Side-chain variants of a nanobody modelled against a bacterial cyclase

The starting design is a 121-residue nanobody that sits mainly against a helical stretch of a bacterial cyclase, with its CDR3 loop reaching toward neighbouring strands. All structures and binding outcomes here are computed, and none has been measured.

Target sequence: MTTLHIEHAISDFDRWLTAFQRFADARAQAGVRDHRVQRPVDDPNYVVIDLDFDTVDDAERFLGFLQTRVWSSPQNAPALVGTPQTKILQSAPTR

Starting nanobody: QVQLQESGGGLVQPGGSLRLSCAASGFTYERYLDSWVRQAPGEGREWVSTILVRIGTIYYADSVEGRFTIARDNVKNTLYLLMDSLKSDDTAVYYCARLVLLPGKPGKTYWGQGTQVTVSS

In silico complex, binder last:
């Protein structure tokens, strides 16, 4: 399992969530199997997003899409503050 | 030492064309997102085009789609941006950027020095 981890500041969670919901079809078409959205307990202006993929290549494609078509556009990312931090992660053995 | 070096900027009339180049050296990883990024005075950076070097997928920003073409010469390790039908709104410093994807680490973006493109009549 491959996870694209994204975190960044936001101006308003409800505006962020509305924009996030607009891309549900794009996530499904890109092969996102599951998503998790979390917020720091003590920071209402920040989001932590994990997107699960079958392959690193699919995660990489979606990162390119987000960077070029979503995060660069005030209409597509109206609540984005600053520059997102990202990691591409794979499951690690814990035994 | 990794390096990115842009060239090909200049002054051009509206409707004109330019080709930007970005020579890359010193990189050893094979997973990159290569981008052209522009910044007009007093504005934020805009990712105008991205190519996934390993798998070849290409994205364009809505503002340039149909007018700009990203291309890569794998032999020369050089990234290109072919800009047609230039408008005054395209005036900016253009950077090439390479996001290197490292397992288990935040991706790291390397930047060139930038090349000025000015579109004026």
């Amino acid at each position: 399992m491959t996870t694209l981890h994204i975190e960044h500041a936001i101006s308003d969670f409800d505006r962020w969530l509305t924009a996030f919901q607009r891309f549900a079809d794009a996530r499904a078409q890109a092969g996102v199997r599951d998503h998790r959205v979390q917020r720091p307990v003590d920071d209402p202006n920040y989001v932590v997003i994990d997107l699960d993929f079958d392959t690193v290549d699919d995660a990489e494609r979606f990162l390119g899409f987000l960077q070029t078509r979503v995060w660069s556009s005030p209409q597509n990312a109206p609540a984005l503050v600053g520059t997102p931090q990202t990691k591409i992660l794979q499951s690690a053995p814990t035994r | 030492q990794v390096q990115l070096q842009e060239s090909g900027g200049g002054l051009v009339q509206p409707g004109g064309s330019l080709r930007l180049s970005c020579a890359a050296s010193g990189f050893t990883y094979e997973r990159y997102l290569d981008s052209w990024v522009r910044q007009a005075p007093g504005e934020g950076r805009e990712w105008v085009s991205t190519i996934l070097v390993r798998i070849g997928t290409i994205y364009y920003a809505d503002s340039v789609e149909g007018r700009f073409t990203i291309a890569r010469d794998n032999v020369k390790n050089t990234l290109y941006l072919l800009m047609d039908s230039l408008k005054s709104d395209d005036t900016a410093v253009y950077y090439c950027a390479r996001l290197v994807l490292l397992p288990g680490k935040p991706g790291k973006t390397y930047w060139g020095q930038g090349t000025q493109v000015t579109v004026s009549s």

Numbering runs sequentially along each chain and follows no antibody scheme. The binder's CDR1 meets target V56, D57, E60, L63 and Q67, while CDR2 lies along the surface from target D57 to T68. In the framework, W47 contacts target Q67 and S72, and Y60, D62 and E65 engage target R69. CDR3 touches target E60, K87 and I88. Each mutant is compared with the baseline, the best design so far, and all mutations are in the binder.

The first mutation, L52V, shortens a CDR2 leucine that rests against target E60 and R61. Predicted affinity falls sharply, and no reliable bound arrangement emerges. In this setting the interface may depend on the leucine's reach, although there are no trustworthy contacts to confirm it.

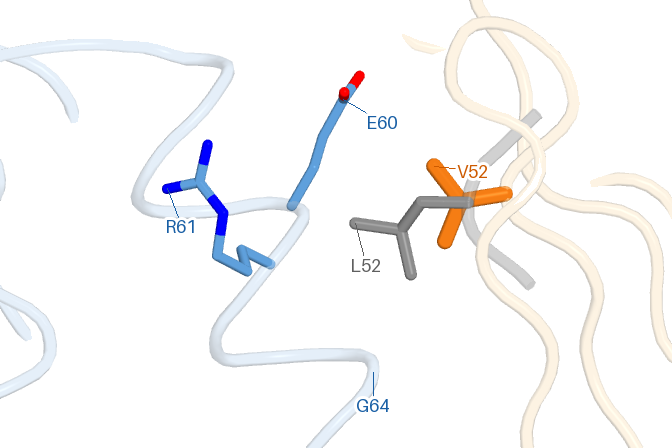
L52V beside target E60, R61 and G64, with the old side chain gray, the new one orange and target residues blue. Here and below, any dashes link polar atoms that lie close in one sampled model; some don't hold up in repeat predictions, and the text doesn't count them.

R31D reverses the charge of a CDR1 arginine that lies on target V56 and forms salt bridges with D57 and E60. The mutant is predicted to bind far worse. Its placement is uncertain, but an aspartate would probably be repelled by the two acidic residues.

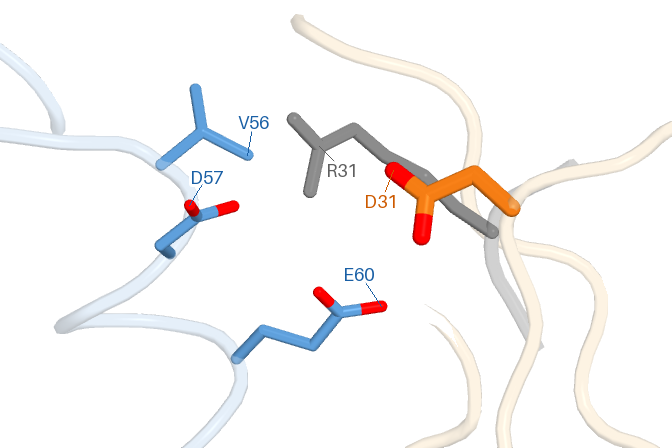
R31D laid onto the baseline pose, with target V56, D57 and E60.

In CDR3, K105A trims a lysine that only grazes target K87. The mutation is predicted to diminish binding, and the complex cannot be modelled with confidence. So marginal a contact does not explain the loss.

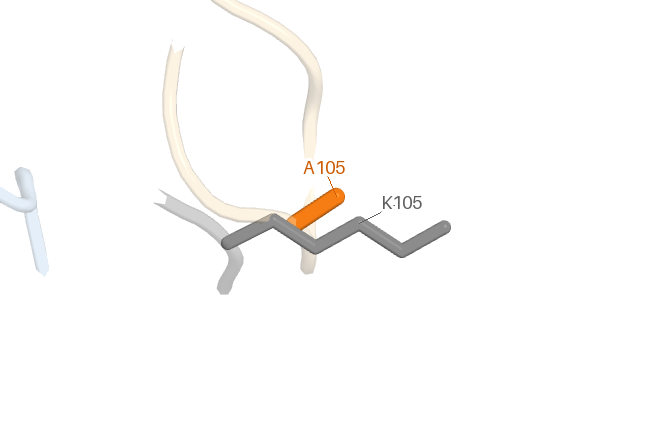
K105A, with no target residue near enough to be drawn.

R31N puts a neutral amide in place of the arginine paired with target D57 and E60. This is predicted to be severely damaging, and the pose is unresolved. Since asparagine brings no negative charge, losing the salt bridges and the long side chain appears harmful even without repulsion.

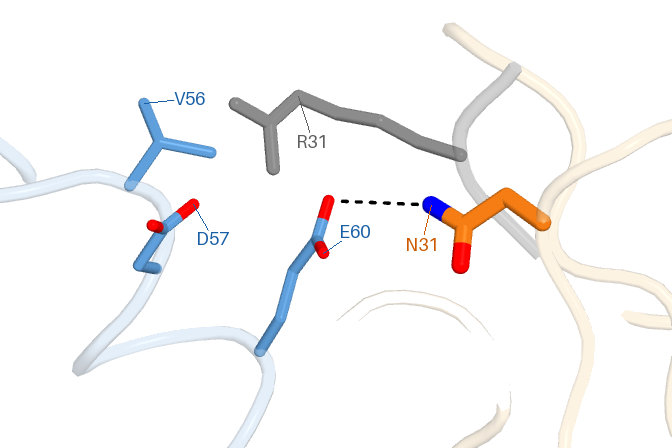
R31N with target V56, D57 and E60.

L99W enlarges a CDR3 leucine in faint contact with target L63 and Q67. By the score, the mutant is far inferior. No dependable structure results, and one possibility is that the indole ring needs more room than the helix leaves.

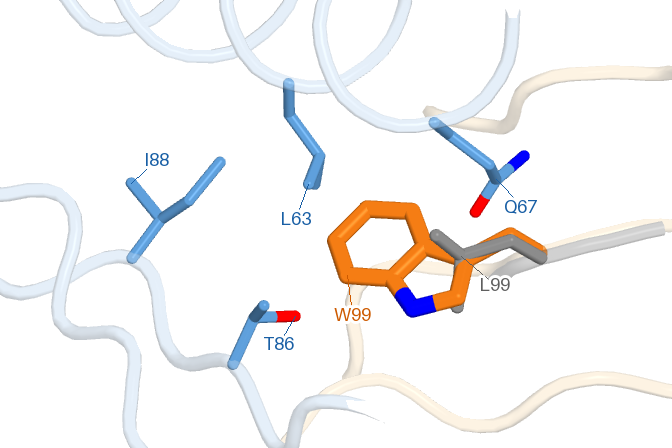
L99W superimposed on the baseline pose, near target L63, Q67, T86 and I88.

Y59E replaces a CDR2 tyrosine that hydrogen-bonds to the backbone of target R61 and covers G64, F65 and T68. Predicted affinity falls steeply, leaving no credible pose. Glycine exposes a flat patch of helix, which probably suits a ring much better than a carboxylate that prefers water.

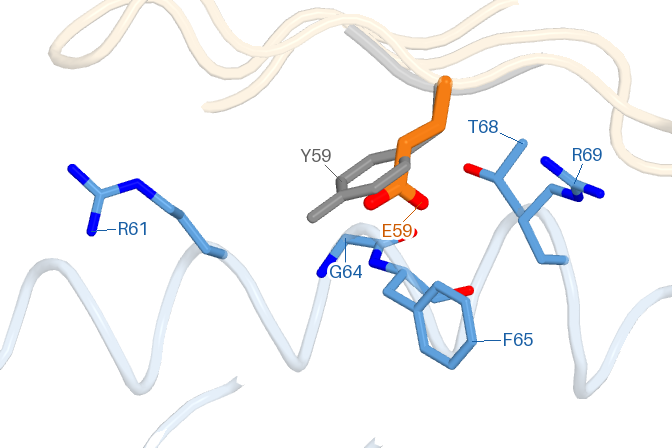
Y59E laid onto the baseline pose, with target R61, G64, F65, T68 and R69.

L52Q exchanges the leucine against target E60 and R61 for a polar side chain. The mutant is predicted to bind much worse and cannot be placed reliably. An amide may be a poor partner for the hydrocarbon stems of these charged residues.

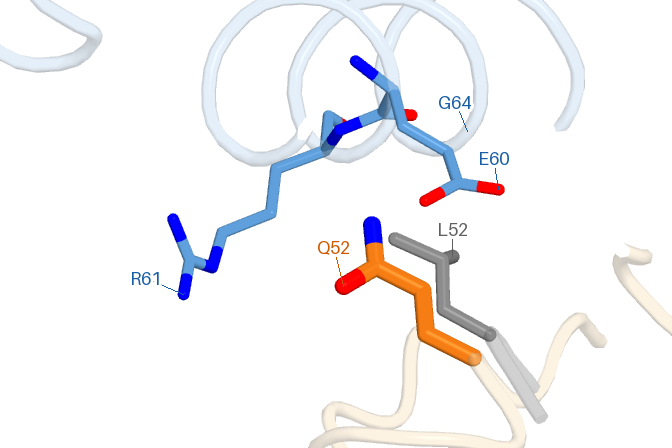
L52Q overlaid on the baseline pose, beside target E60, R61 and G64.

Nearby in CDR2, I55T alters an isoleucine that leans on target D57 and R61. The change is predicted to diminish binding greatly. The new contacts are uncertain, but threonine keeps the branched shape while giving up nonpolar surface, which suggests that this surface matters.

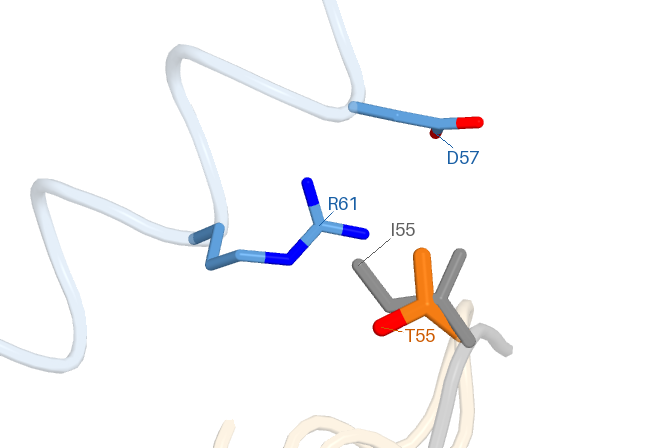
I55T with target D57 and R61.

R31K keeps a positive charge where the arginine bridges target D57 and E60. Predicted affinity falls a long way, and no clear binding mode remains. Charge alone seems insufficient: arginine's longer reach and broad guanidinium group may be needed to engage both carboxylates.

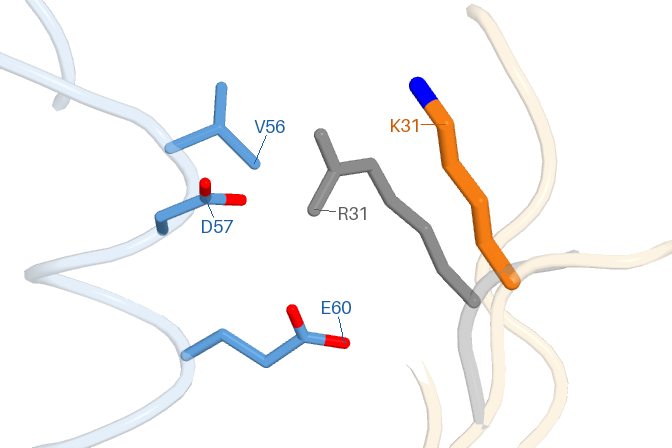
R31K laid onto the baseline pose, with target V56, D57 and E60.

I55E introduces an acid where the isoleucine meets target D57 and R61. The mutation is predicted to be highly damaging, with the pose left in doubt. Any attraction to R61 is plausibly outweighed by repulsion from D57 and, as with threonine, by lost nonpolar contact.

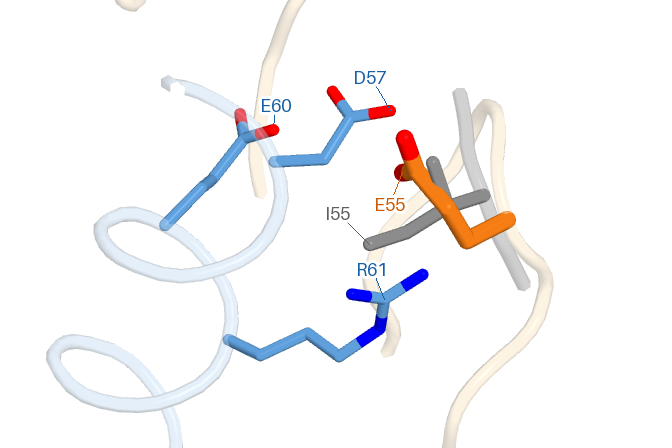
I55E superimposed on the baseline pose, near target D57, E60 and R61.

Y59A removes both the ring lying over target G64, F65 and T68 and the hydrogen bond to the R61 backbone. The mutant is predicted to bind far worse and has no well-defined placement. A methyl group presumably leaves most of this patch uncovered.

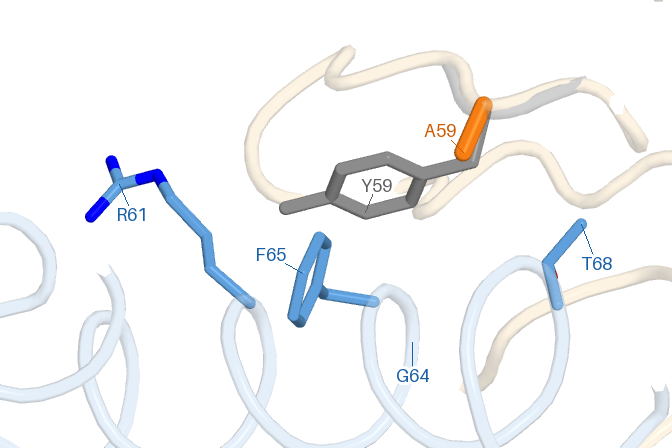
Y59A overlaid on the baseline pose, with target R61, G64, F65 and T68.

Y59I offers a sizeable aliphatic side chain to the same patch around target G64. It is much inferior by the score, again without a trustworthy complex. Hydrophobicity alone apparently cannot replace a flat ring bearing a hydroxyl.

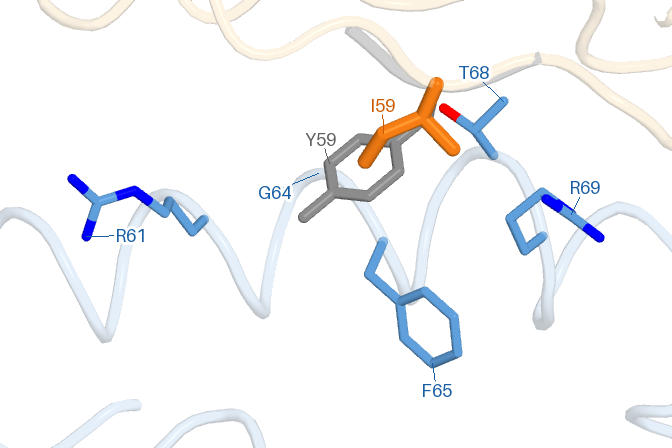
Y59I laid onto the baseline pose, beside target R61, G64, F65, T68 and R69.

Y59N substitutes a small hydrogen-bond donor for the tyrosine that reaches the backbone of target R61. Predicted affinity falls heavily, and the contacts cannot be assigned. Asparagine is probably too short, and the substitutions together suggest that tyrosine's shape and reach matter, without separating the ring's contribution from the hydroxyl's.

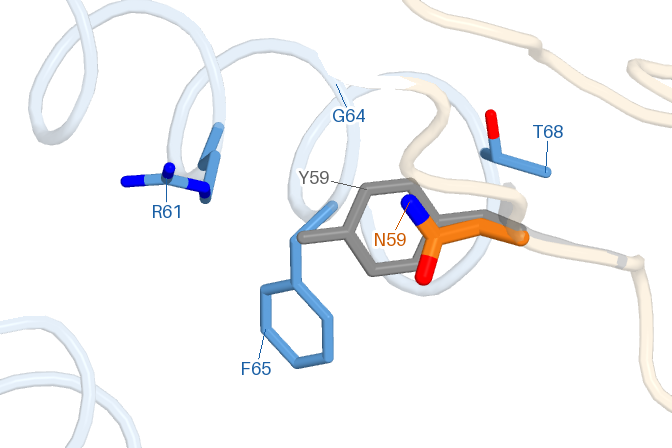
Y59N superimposed on the baseline pose, with target R61, G64, F65 and T68.

R31L places a nonpolar residue where the arginine touches target V56 and pairs with D57 and E60. The mutant is predicted to bind much worse, with no settled pose. Leucine might suit V56, but it cannot supply the salt bridges that this site seems to require.

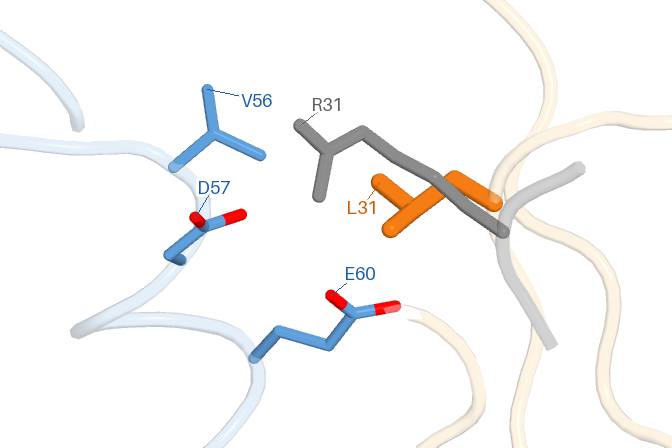
R31L overlaid on the baseline pose, near target V56, D57 and E60.

P106F changes a CDR3 proline whose only contact is target K87. The mutation is predicted to boost binding greatly, and this mutant replaces the starting design as the baseline. The phenylalanine lies across target H5, E7, Q85, T86 and K87. Elsewhere, binder L99 settles against target L63, while binder E65 loses its salt bridge to target R69. The likely benefit is that a broad ring covers strand surface beyond proline's reach, although a freer loop backbone may also contribute.

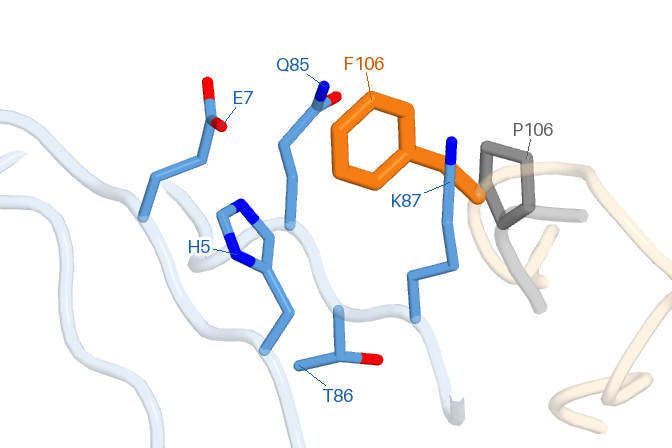
P106F with target H5, E7, Q85, T86 and K87.

With F106 in place, K105Q neutralises the adjacent lysine, which brushes target T86 and K87. Predicted affinity falls sharply, so the lysine stays. The glutamine touches the same residues just as lightly, but distant contacts shift. Binder S35 and T50 lose their hydrogen bonds to target Q67 and T68 respectively, T50 now merely rests on T68, and binder W47 moves its contact from Q67 to T68. Taken with K105A, this hints that the lysine helps position the loop or the whole binder, since its direct contacts explain neither result.

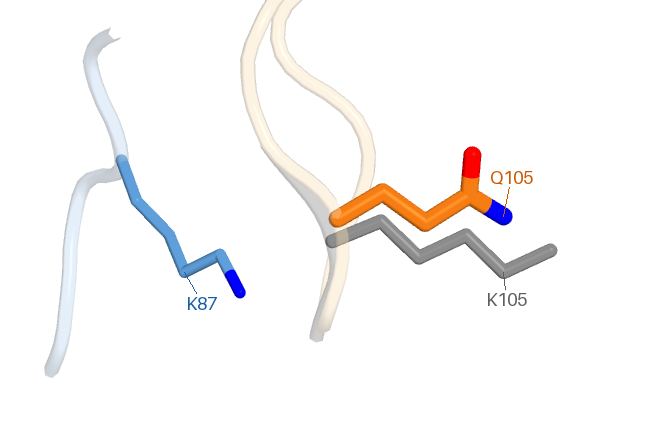
K105Q beside target K87.

L52V is now made on the P106F baseline, again shortening the leucine that meets target E60 and R61. Predicted affinity rises, and the mutation is carried forward. The valine touches only E60, while binder T57 gains a hydrogen bond to target R61 and binder S35 loses its bond to target Q67. The smaller side chain may let R61 approach T57. Because the same mutation is predicted to be very damaging in the starting design, its effect depends on context, and perhaps the trade pays only once F106 anchors the binder on the strands.

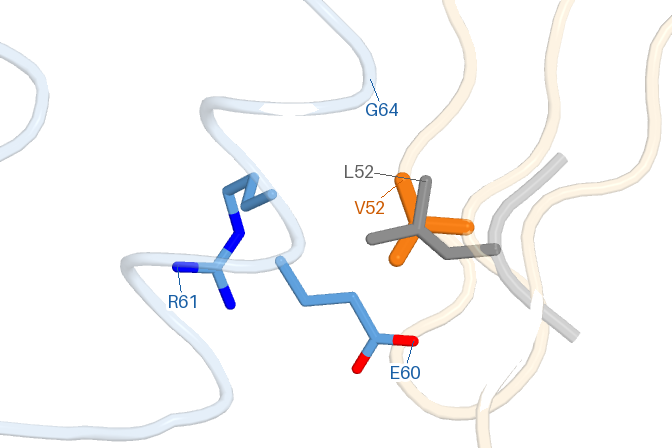
L52V in the P106F background, with target E60, R61 and G64.

The best design overall carries P106F and L52V, has a confidently modelled interface, and is predicted to bind far better than the start.

Final nanobody: QVQLQESGGGLVQPGGSLRLSCAASGFTYERYLDSWVRQAPGEGREWVSTIVVRIGTIYYADSVEGRFTIARDNVKNTLYLLMDSLKSDDTAVYYCARLVLLPGKFGKTYWGQGTQVTVSS

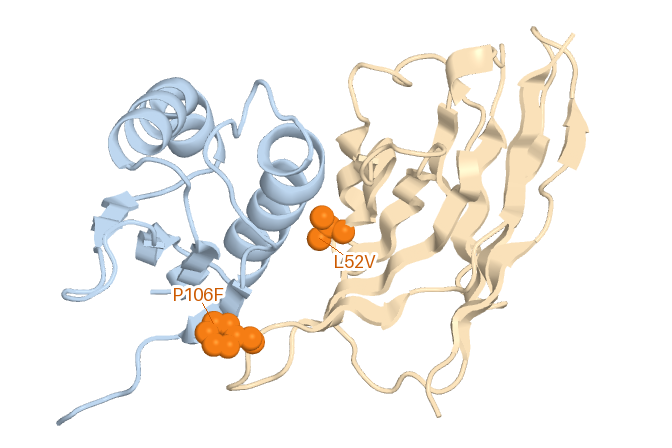
The whole final complex, with the target pale blue, the binder pale orange, and the side chains from L52V and P106F as orange spheres.

Against this target, the predictions favor a binder that holds both the helical face and the adjoining strands. On the helical face, they favor arginine at binder position 31 for target D57 and E60, nonpolar isoleucine at 55 against target D57 and R61, and tyrosine at 59 over target G64. Position 52 suits an aliphatic residue: leucine when 106 is proline, and valine when it is phenylalanine. On the strands, they favor that phenylalanine, which in the final model is accompanied by a backbone hydrogen bond between binder G107 and target T86. Binder L33, W47, T50, T57, Y60, D62 and L101 also line the interface, but their preferences are untested.

The changes to avoid, on these predictions, are replacing the binder's R31 even with lysine, removing the tyrosine at 59, putting polar side chains at 52 or 55, enlarging L99 to tryptophan, and exchanging K105 for a neutral residue despite its slight contact. A mutation rejected in one background can merit another test once the interface has changed.